The target is a MarR family transcriptional regulator from Rhodopseudomonas.

Target sequence: MRKVGNMLGAVSIVLADEIWAAVNDTLETSGETAAALIMLGAHPGIPIKELGRALALSHSGAVRLVDRLEKEGVVRRKEGRDARTVLLHLTPAGTKLRRSVLKERARVLERALAVLSAEEVRVLGAYLDRMLRGLLTERRLGYRFCRMCEEECCVPHDCPVDAKWKELSE

Starting binder sequence: NEEDDAEEEAEALYEQALAIIDLILETGELDDEIEEAVDRFLATVKAGRGPAEDEDLAEFYQDIIDLLQLVVYYIRRQ

This is the structural model for those sequences.
Amino acid sequence: MRKVGNMLGAVSIVLADEIWAAVNDTLETSGETAAALIMLGAHPGIPIKELGRALALSHSGAVRLVDRLEKEGVVRRKEGRDARTVLLHLTPAGTKLRRSVLKERARVLERALAVLSAEEVRVLGAYLDRMLRGLLTERRLGYRFCRMCEEECCVPHDCPVDAKWKELSE
Amino acid sequence: NEEDDAEEEAEALYEQALAIIDLILETGELDDEIEEAVDRFLATVKAGRGPAEDEDLAEFYQDIIDLLQLVVYYIRRQ
């Protein structure tokens, strides 16, 4: 048990470091930008307050991030049906950049899995499913779990985080 | 040129997808009329993806499809 726990911790830290290095190198930046792009693409119209909460940013920090992305032409603000409501959309350029970020993340993960057979990957998937369900204890943490995920390939297809999220109360 | 025209067409479809998504999310409903409009729109996007020879362009069409399907999933989850 203690040895397996050490290995799990080491794999988790190494993969997180490599994913962040790959996506930040692609964006030529640091910090929360990659997660913001990924989330904005999966959640058009997300309020800035909700985005900030998911990224662990203050409201002013989230506003500054969105302002920078808008200046760079990858995000735009749109007025909702209520004139006080601001919707955030990725531009076409923002969508293309998000795809590049997700591809670089995928290369890191594919390389890590390449040492396993297809059957071993399926078995690992079953273990990861159970662990993610056990780790998610509150609905409000859902965005934090998924902020760097390609939700399109997971969430509609029995994602464990989504499944656990549905079981939890608000 | 032809590449610019194809890219402009795909980007126009993306803008239409966002408009549909905005409507769905602002109303919180996926009634029969909206669901039919989504189905027709998805068929249009898939038809445009088929002849797309550029891998980047084909991926952009697929991004539109995946996004709209994800939003429909989230609304039905409610």

Every structure and binding outcome here comes from a computed prediction of the interface, not from a measurement.

## Design 1: Y14H, L18H, D56E, E59Q

With Y14H, L18H, D56E and E59Q engineered into the starting binder, the target was predicted to find it a tighter partner. On binder helix 1, H14 kept the tyrosine's hydrogen bond to target T95 but lost the one to the backbone of target L90, while H18 rested against target H89 as leucine had. On helix 3, Q59 gave up a salt bridge to target K103, and position 56 stayed out of contact. These contacts did not explain the gain. All four edits were carried forward as the parent, the design against which later ones were compared.

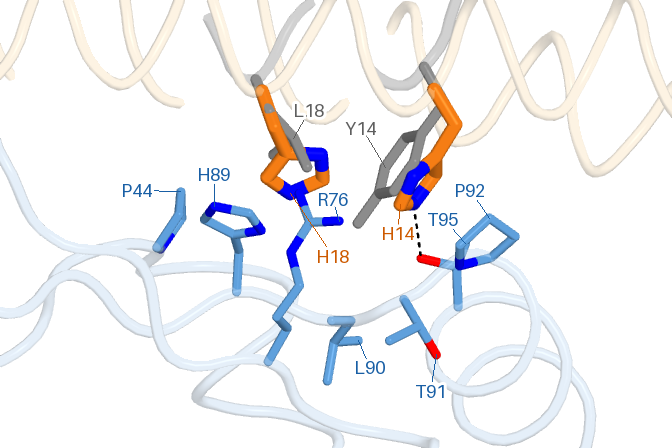
Y14H and L18H near target H89, L90, P92 and T95, with old side chains gray, new ones orange and target residues blue. The close-ups each come from a single predicted structure, whose polar contacts are dashed; the text counts only contacts that most of the models share.

## Design 2: H18Q, L67Y, L70M, Y73E

With H18Q, L67Y, L70M and Y73E, predicted binding came out far weaker than for the parent. Q18 and Y67 both gained hydrogen bonds, but farther along helix 3, M70 left target A42, V155 and P156 for E151. E73 lost all the tyrosine's contacts, including hydrogen bonds to target D162 and K166, and binder Y74 also let go. Losing this cluster probably outweighed the new bonds. The parent was kept.

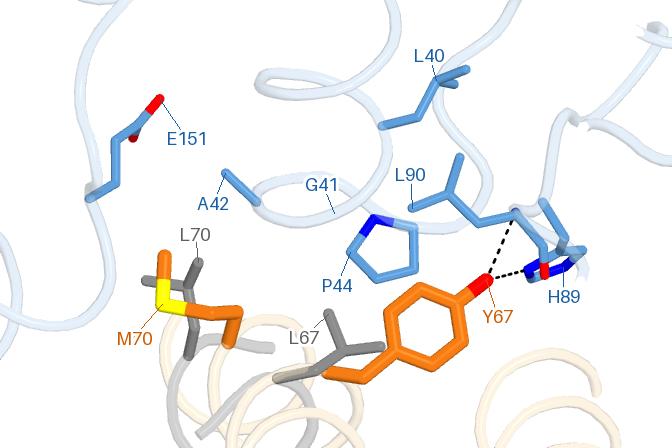
L70M and L67Y near target G41, A42, P44, L90 and E151.

## Design 3: D5R, E11D, L23D, Q59E

The binder with D5R, E11D, L23D and Q59E roughly matched the parent in predicted binding. Binder positions 5 and 23 made no lasting contact before or after. D11, shorter but still acidic, preserved the salt bridge to target K96, and E59 traded contact with target R99 for a salt bridge to K103. The interface changed little, and no edit was retained.

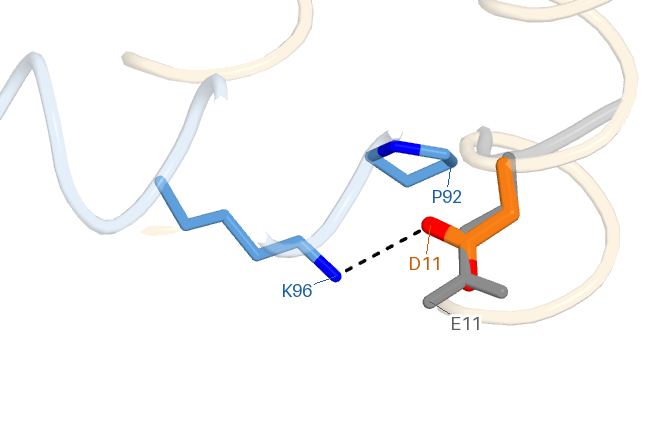
E11D beside target P92 and K96.

## Design 4: H14Q, L67R

Here H14Q and L67R were examined, and predicted binding was diminished. Q14 still hydrogen-bonded to target T95 but no longer packed against it or T91. R67 left target P44 for a hydrogen bond to the backbone of G41, bringing its positive charge near target R98. Reduced packing, repulsion or both may have been responsible, and the parent stood.

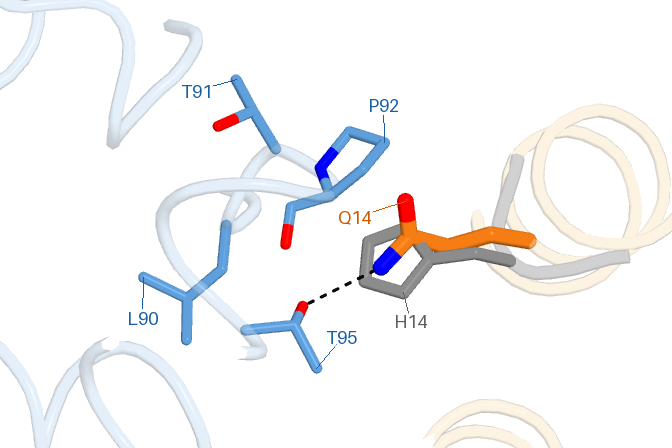
H14Q beside target T91, P92 and T95.

## Design 5: A19L, F60S, L67V, Y73H

Given A19L, F60S, L67V and Y73H, the binder was predicted to be a much looser partner. L19 only grazed target K78, and V67 stayed on target P44. The larger changes involved aromatic residues of helix 3. Binder F60 had covered target P92, T95 and K96, which the small serine no longer reached. H73 kept a hydrogen bond to target D162 but lost P156 and K166. Either loss could have been costly, and the edits were dropped.

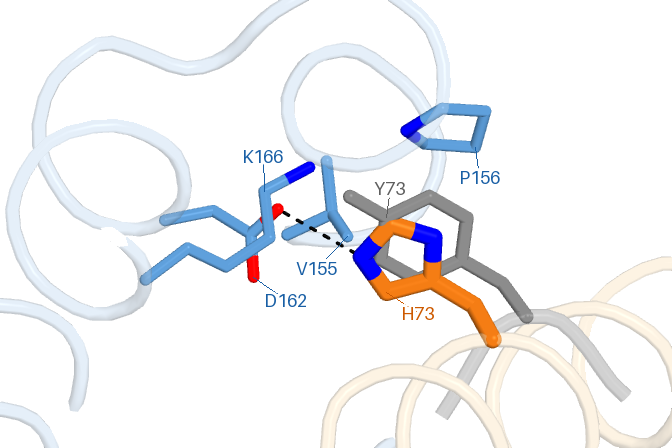
Y73H near target V155, P156, D162 and K166.

## Design 6: D63S, Y73K

With D63S and Y73K, computed binding fell far below the parent's. Serine removed the salt bridge between binder D63 and target R99. Lysine might seem a good match for target D162, yet K73 formed no salt bridge and merely brushed target V155 and P156. A flexible chain was apparently a poor substitute for a ring that both packed and hydrogen-bonded, although the two edits could not be separated. The parent remained.

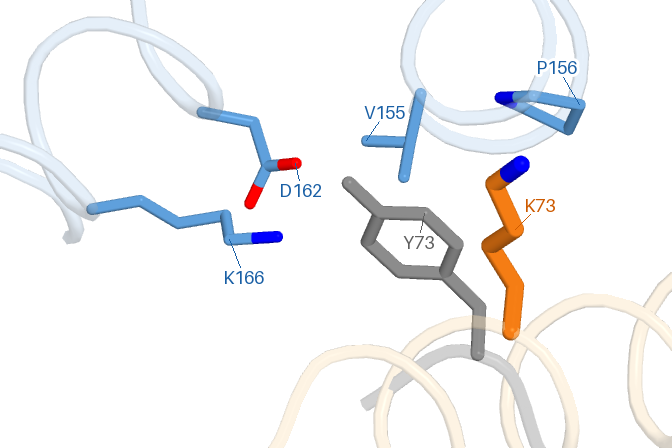
Y73K near target V155, P156, D162 and K166.

## Design 7: I21V, Q59E

The binder with I21V and Q59E was predicted to perform about as well as the parent. V21, one carbon smaller than isoleucine, still touched P44 in a target loop. E59 again exchanged target R99 for a salt bridge to K103, with no evident benefit, perhaps because exposed ion pairs compete with water. Neither edit was kept.

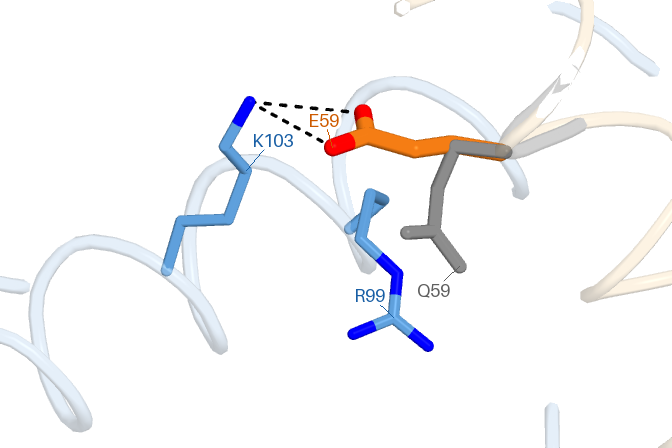
Q59E beside target R99 and K103.

## Design 8: I21Y, D22N, Q59D, R77K

The next design combined I21Y, D22N, Q59D and R77K, which reduced predicted binding. Y21 stayed on target P44, and D59 paired with target K103. Neutral N22 hydrogen-bonded to target H89 but lost the aspartate's salt bridge to K78, on a target strand. At the end of binder helix 3, K77 lost the arginine's salt bridge to target D162 and its packing on W165. These two broken ion pairs were plausible causes, and the parent was retained.

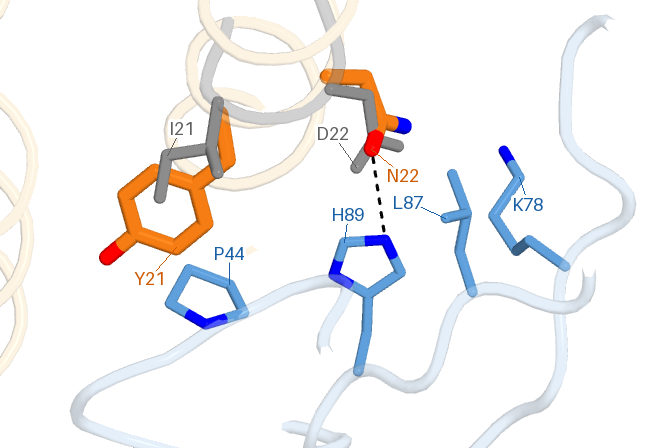
D22N and I21Y near target P44, K78, L87 and H89.

## Design 9: D22K, D63F

With D22K and D63F built in, the target was predicted to find the binder a far looser partner. The complex could not be modelled reliably, so the new contacts were unknown. In the parent, these aspartates had paired with target K78 and R99. Both edits removed a complementary charge, and K22 would presumably have repelled target K78. Both were discarded.

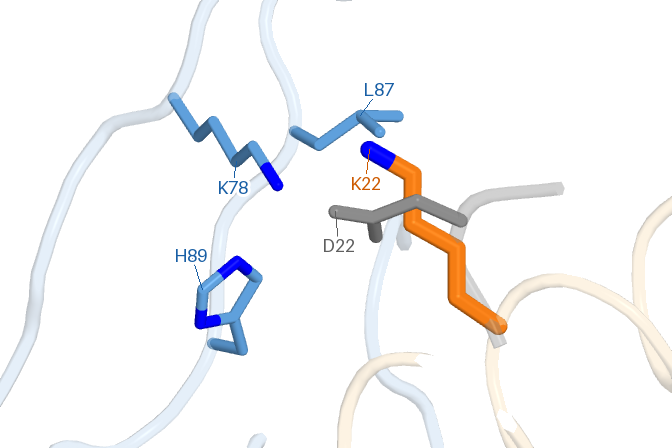
D22K near target K78, L87 and H89, with the variant laid onto the parent's pose.

## Design 10: L25Y, F60V, V71T, Y73M

With L25Y, F60V, V71T and Y73M, binding was predicted to be much weaker than for the parent. Again the binder's placement was uncertain. Binder L25 had lain at the edge of target P44 and G45, and V71 against P44. Replacing F60 and Y73 removed rings from two separate patches, which suggested that hydrophobic character alone might not suffice there. The parent was unchanged.

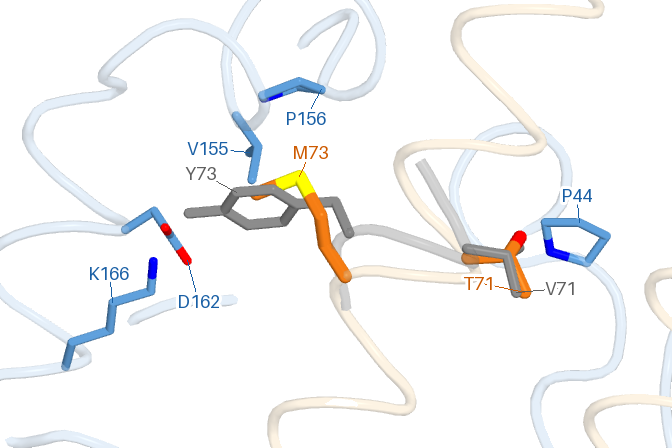
Y73M and V71T near target P44, V155, P156, D162 and K166.

## Design 11: F60E, R77V

The binder with F60E and R77V greatly underperformed the parent in the prediction. E60 gained a salt bridge to target K96 but lost the ring's packing on P92, T95 and K96. V77 touched only target K166, having neither the charge to pair with D162 nor, apparently, the reach for W165. The new ion pair did not appear to repay these losses, and the design was set aside.

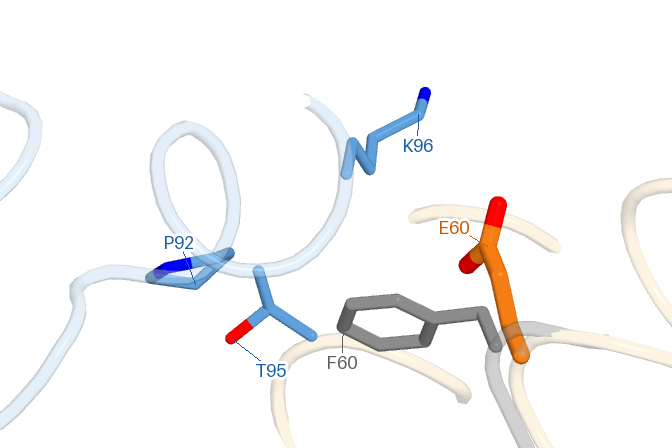
F60E beside target P92, T95 and K96.

## Design 12: H14D, R77S

Here H14D and R77S were tested, and predicted binding was sharply diminished. D14 kept only target P92, losing T91 and T95, and the neighbouring salt bridge from binder E15 to target R76 disappeared. S77 hydrogen-bonded to target K166 but gave up D162 and W165. Both short side chains probably covered too little surface. The parent stayed.

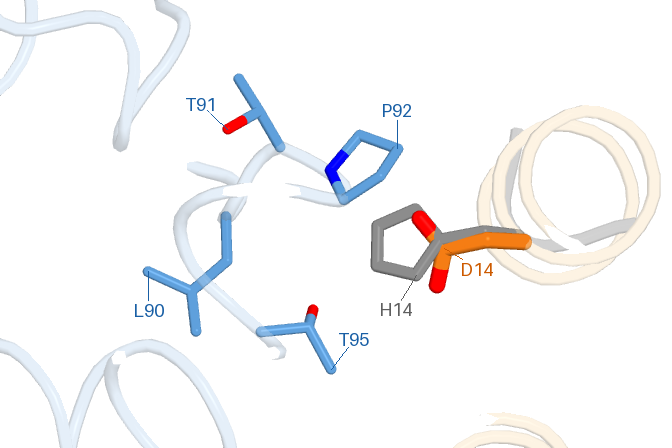
H14D beside target T91, P92 and T95.

## Design 13: E11D, H14Y, H18L, R40D

With E11D, H14Y, H18L and R40D, the target was expected to find the binder an essentially unchanged partner. Y14 regained its hydrogen bond to the backbone of target L90, L18 lay against target P44 and H89, and D11 still paired with target K96. Position 40, on binder helix 2, remained clear of the target. Restoring the starting residues at 14 and 18 had no net cost here, so the first design's gain could not simply be credited to its histidines. The parent was kept.

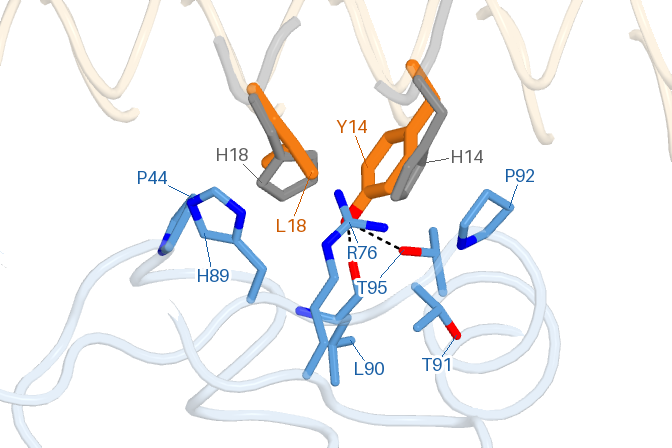
H14Y and H18L near target P44, H89, L90, P92 and T95.

## Design 14: D22V, Q59S, D66Q, Y73N

With D22V, Q59S, D66Q and Y73N, modelled binding came out far weaker than for the parent. No trustworthy arrangement of the complex emerged. Valine could not have kept the salt bridge to target K78, and asparagine lacked the ring that had lain on target V155 and P156. These seemed likelier causes than the polar swaps beside target R99 and E152, but nothing isolated them. No edit was carried forward.

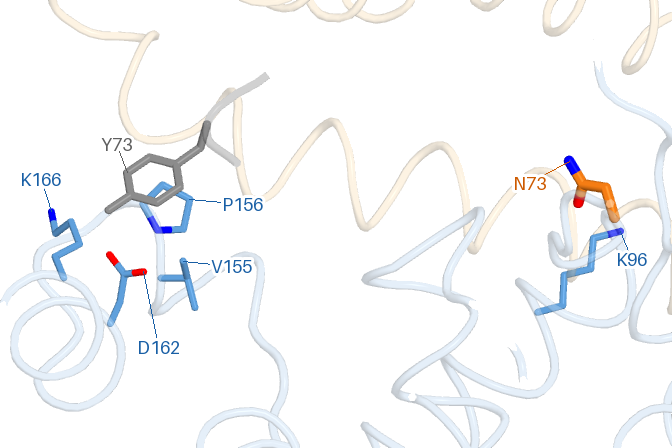
Y73N near target V155, P156, D162 and K166, with the variant laid onto the parent's pose.

## Design 15: E7Q, E26Y, D66F, L70Q

The binder with E7Q, E26Y, D66F and L70Q underperformed the parent in predicted binding. Q7 lost a salt bridge to target K96, while Y26 stayed against target R81. F66 extended beyond target E152 to A42, E151 and P156. Q70 exchanged the leucine's nonpolar packing for hydrogen bonds to target E151 and the backbone of A42, and binder Y73 and Y74 both lost contacts. Disturbing this cluster may have cost more than the new contacts returned. The parent held.

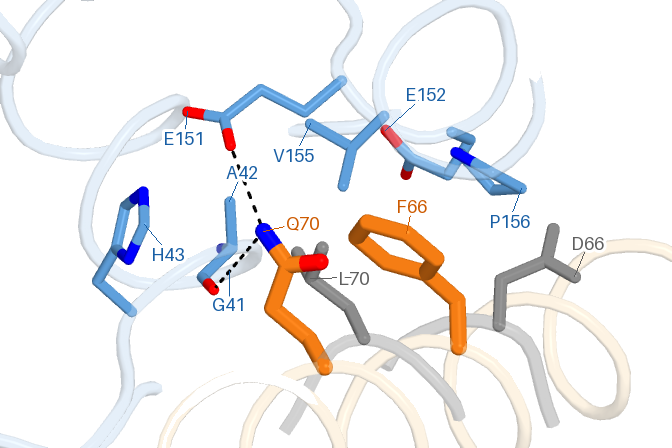
L70Q and D66F near target A42, E151, E152, V155 and P156.

## Design 16: H14M, E15D, F60I, L70I

This design introduced H14M, E15D, F60I and L70I, and predicted binding was greatly reduced. I70 still packed on target V155 and P156, though no longer on A42. M14 and I60 made no lasting contact, abandoning the patch around target P92 and T95, and the shorter D15 lost the salt bridge to target R76. Release of this side of the interface was the likeliest explanation. The edits were rejected.

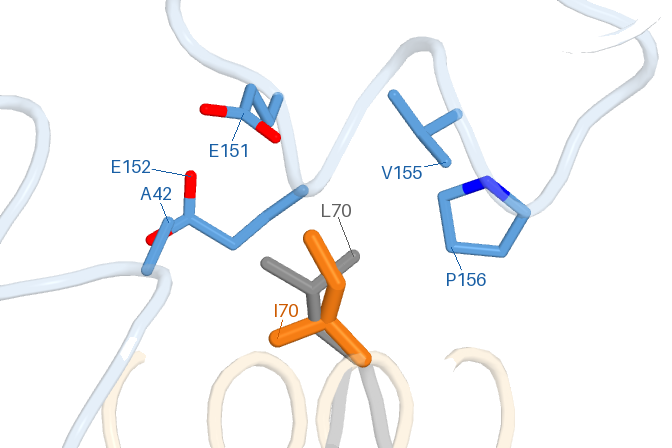
L70I near target A42, E151, E152, V155 and P156.

## Design 17: D66N, L67M

With D66N and L67M engineered into the binder, the target was predicted to find it a tighter partner. N66 still lay against target E152, and M67 against target P44. Asparagine kept the aspartate's shape while removing a negative charge beside a glutamate, and flexible methionine may have fitted the loop better. Binder H18 also gained a hydrogen bond to the backbone of target L90, and binder D63 packed on target T95, though it came close to the like-charged E152. Neither edit was tested alone, and both were kept.

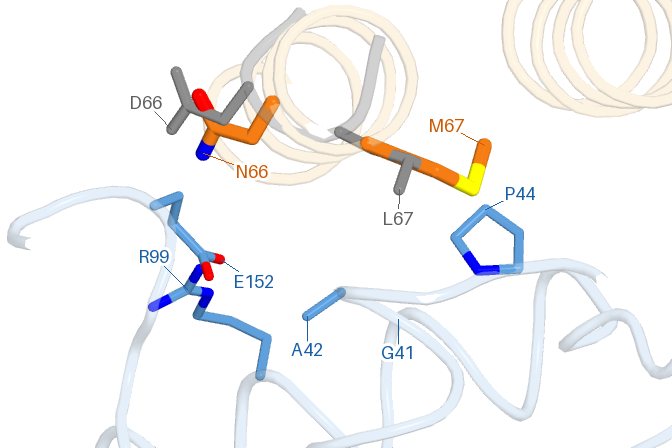
L67M and D66N near target A42, P44 and E152.

## What the target wants from a binder

Design 17 was the best overall, differing from the start by Y14H, L18H, D56E, E59Q, D66N and L67M.

Final binder sequence: NEEDDAEEEAEALHEQAHAIIDLILETGELDDEIEEAVDRFLATVKAGRGPAEDEELAQFYQDIINMLQLVVYYIRRQ

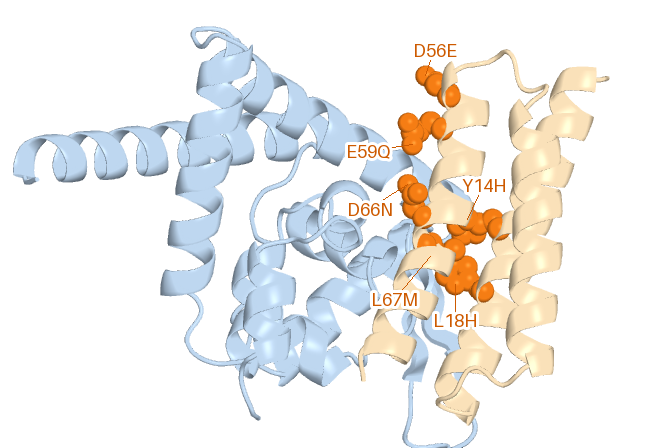
The whole final complex, with the target pale blue, the binder pale orange and side chains that differ from the start shown as orange spheres.

The predictions favored two aromatic patches, although edits always came in groups and single-residue lessons remained inferences. Binder F60, with histidine or tyrosine at 14, covered target P92 and T95. Binder Y73, flanked by L70 and Y74, covered target V155 and P156 and hydrogen-bonded to D162 and K166. Every design that replaced F60 or Y73 fared far worse. Between the patches, target P44 was best met by nonpolar binder residues: isoleucine or valine at 21, methionine or leucine at 67, and valine at 71.

Around these, the predictions favored complementary charges: binder E15 for target R76, D22 for K78, D63 for R99, R77 for D162, and either acid at 11 for K96. Neutral N66 appeared to suit target E152, and binder position 59 accepted glutamine or glutamate. The changes to avoid were removing the rings, shortening R77, breaking the salt bridges at 22 and 63, placing positive charge near target K78 or R98, and trading nonpolar packing for extra polar bonds.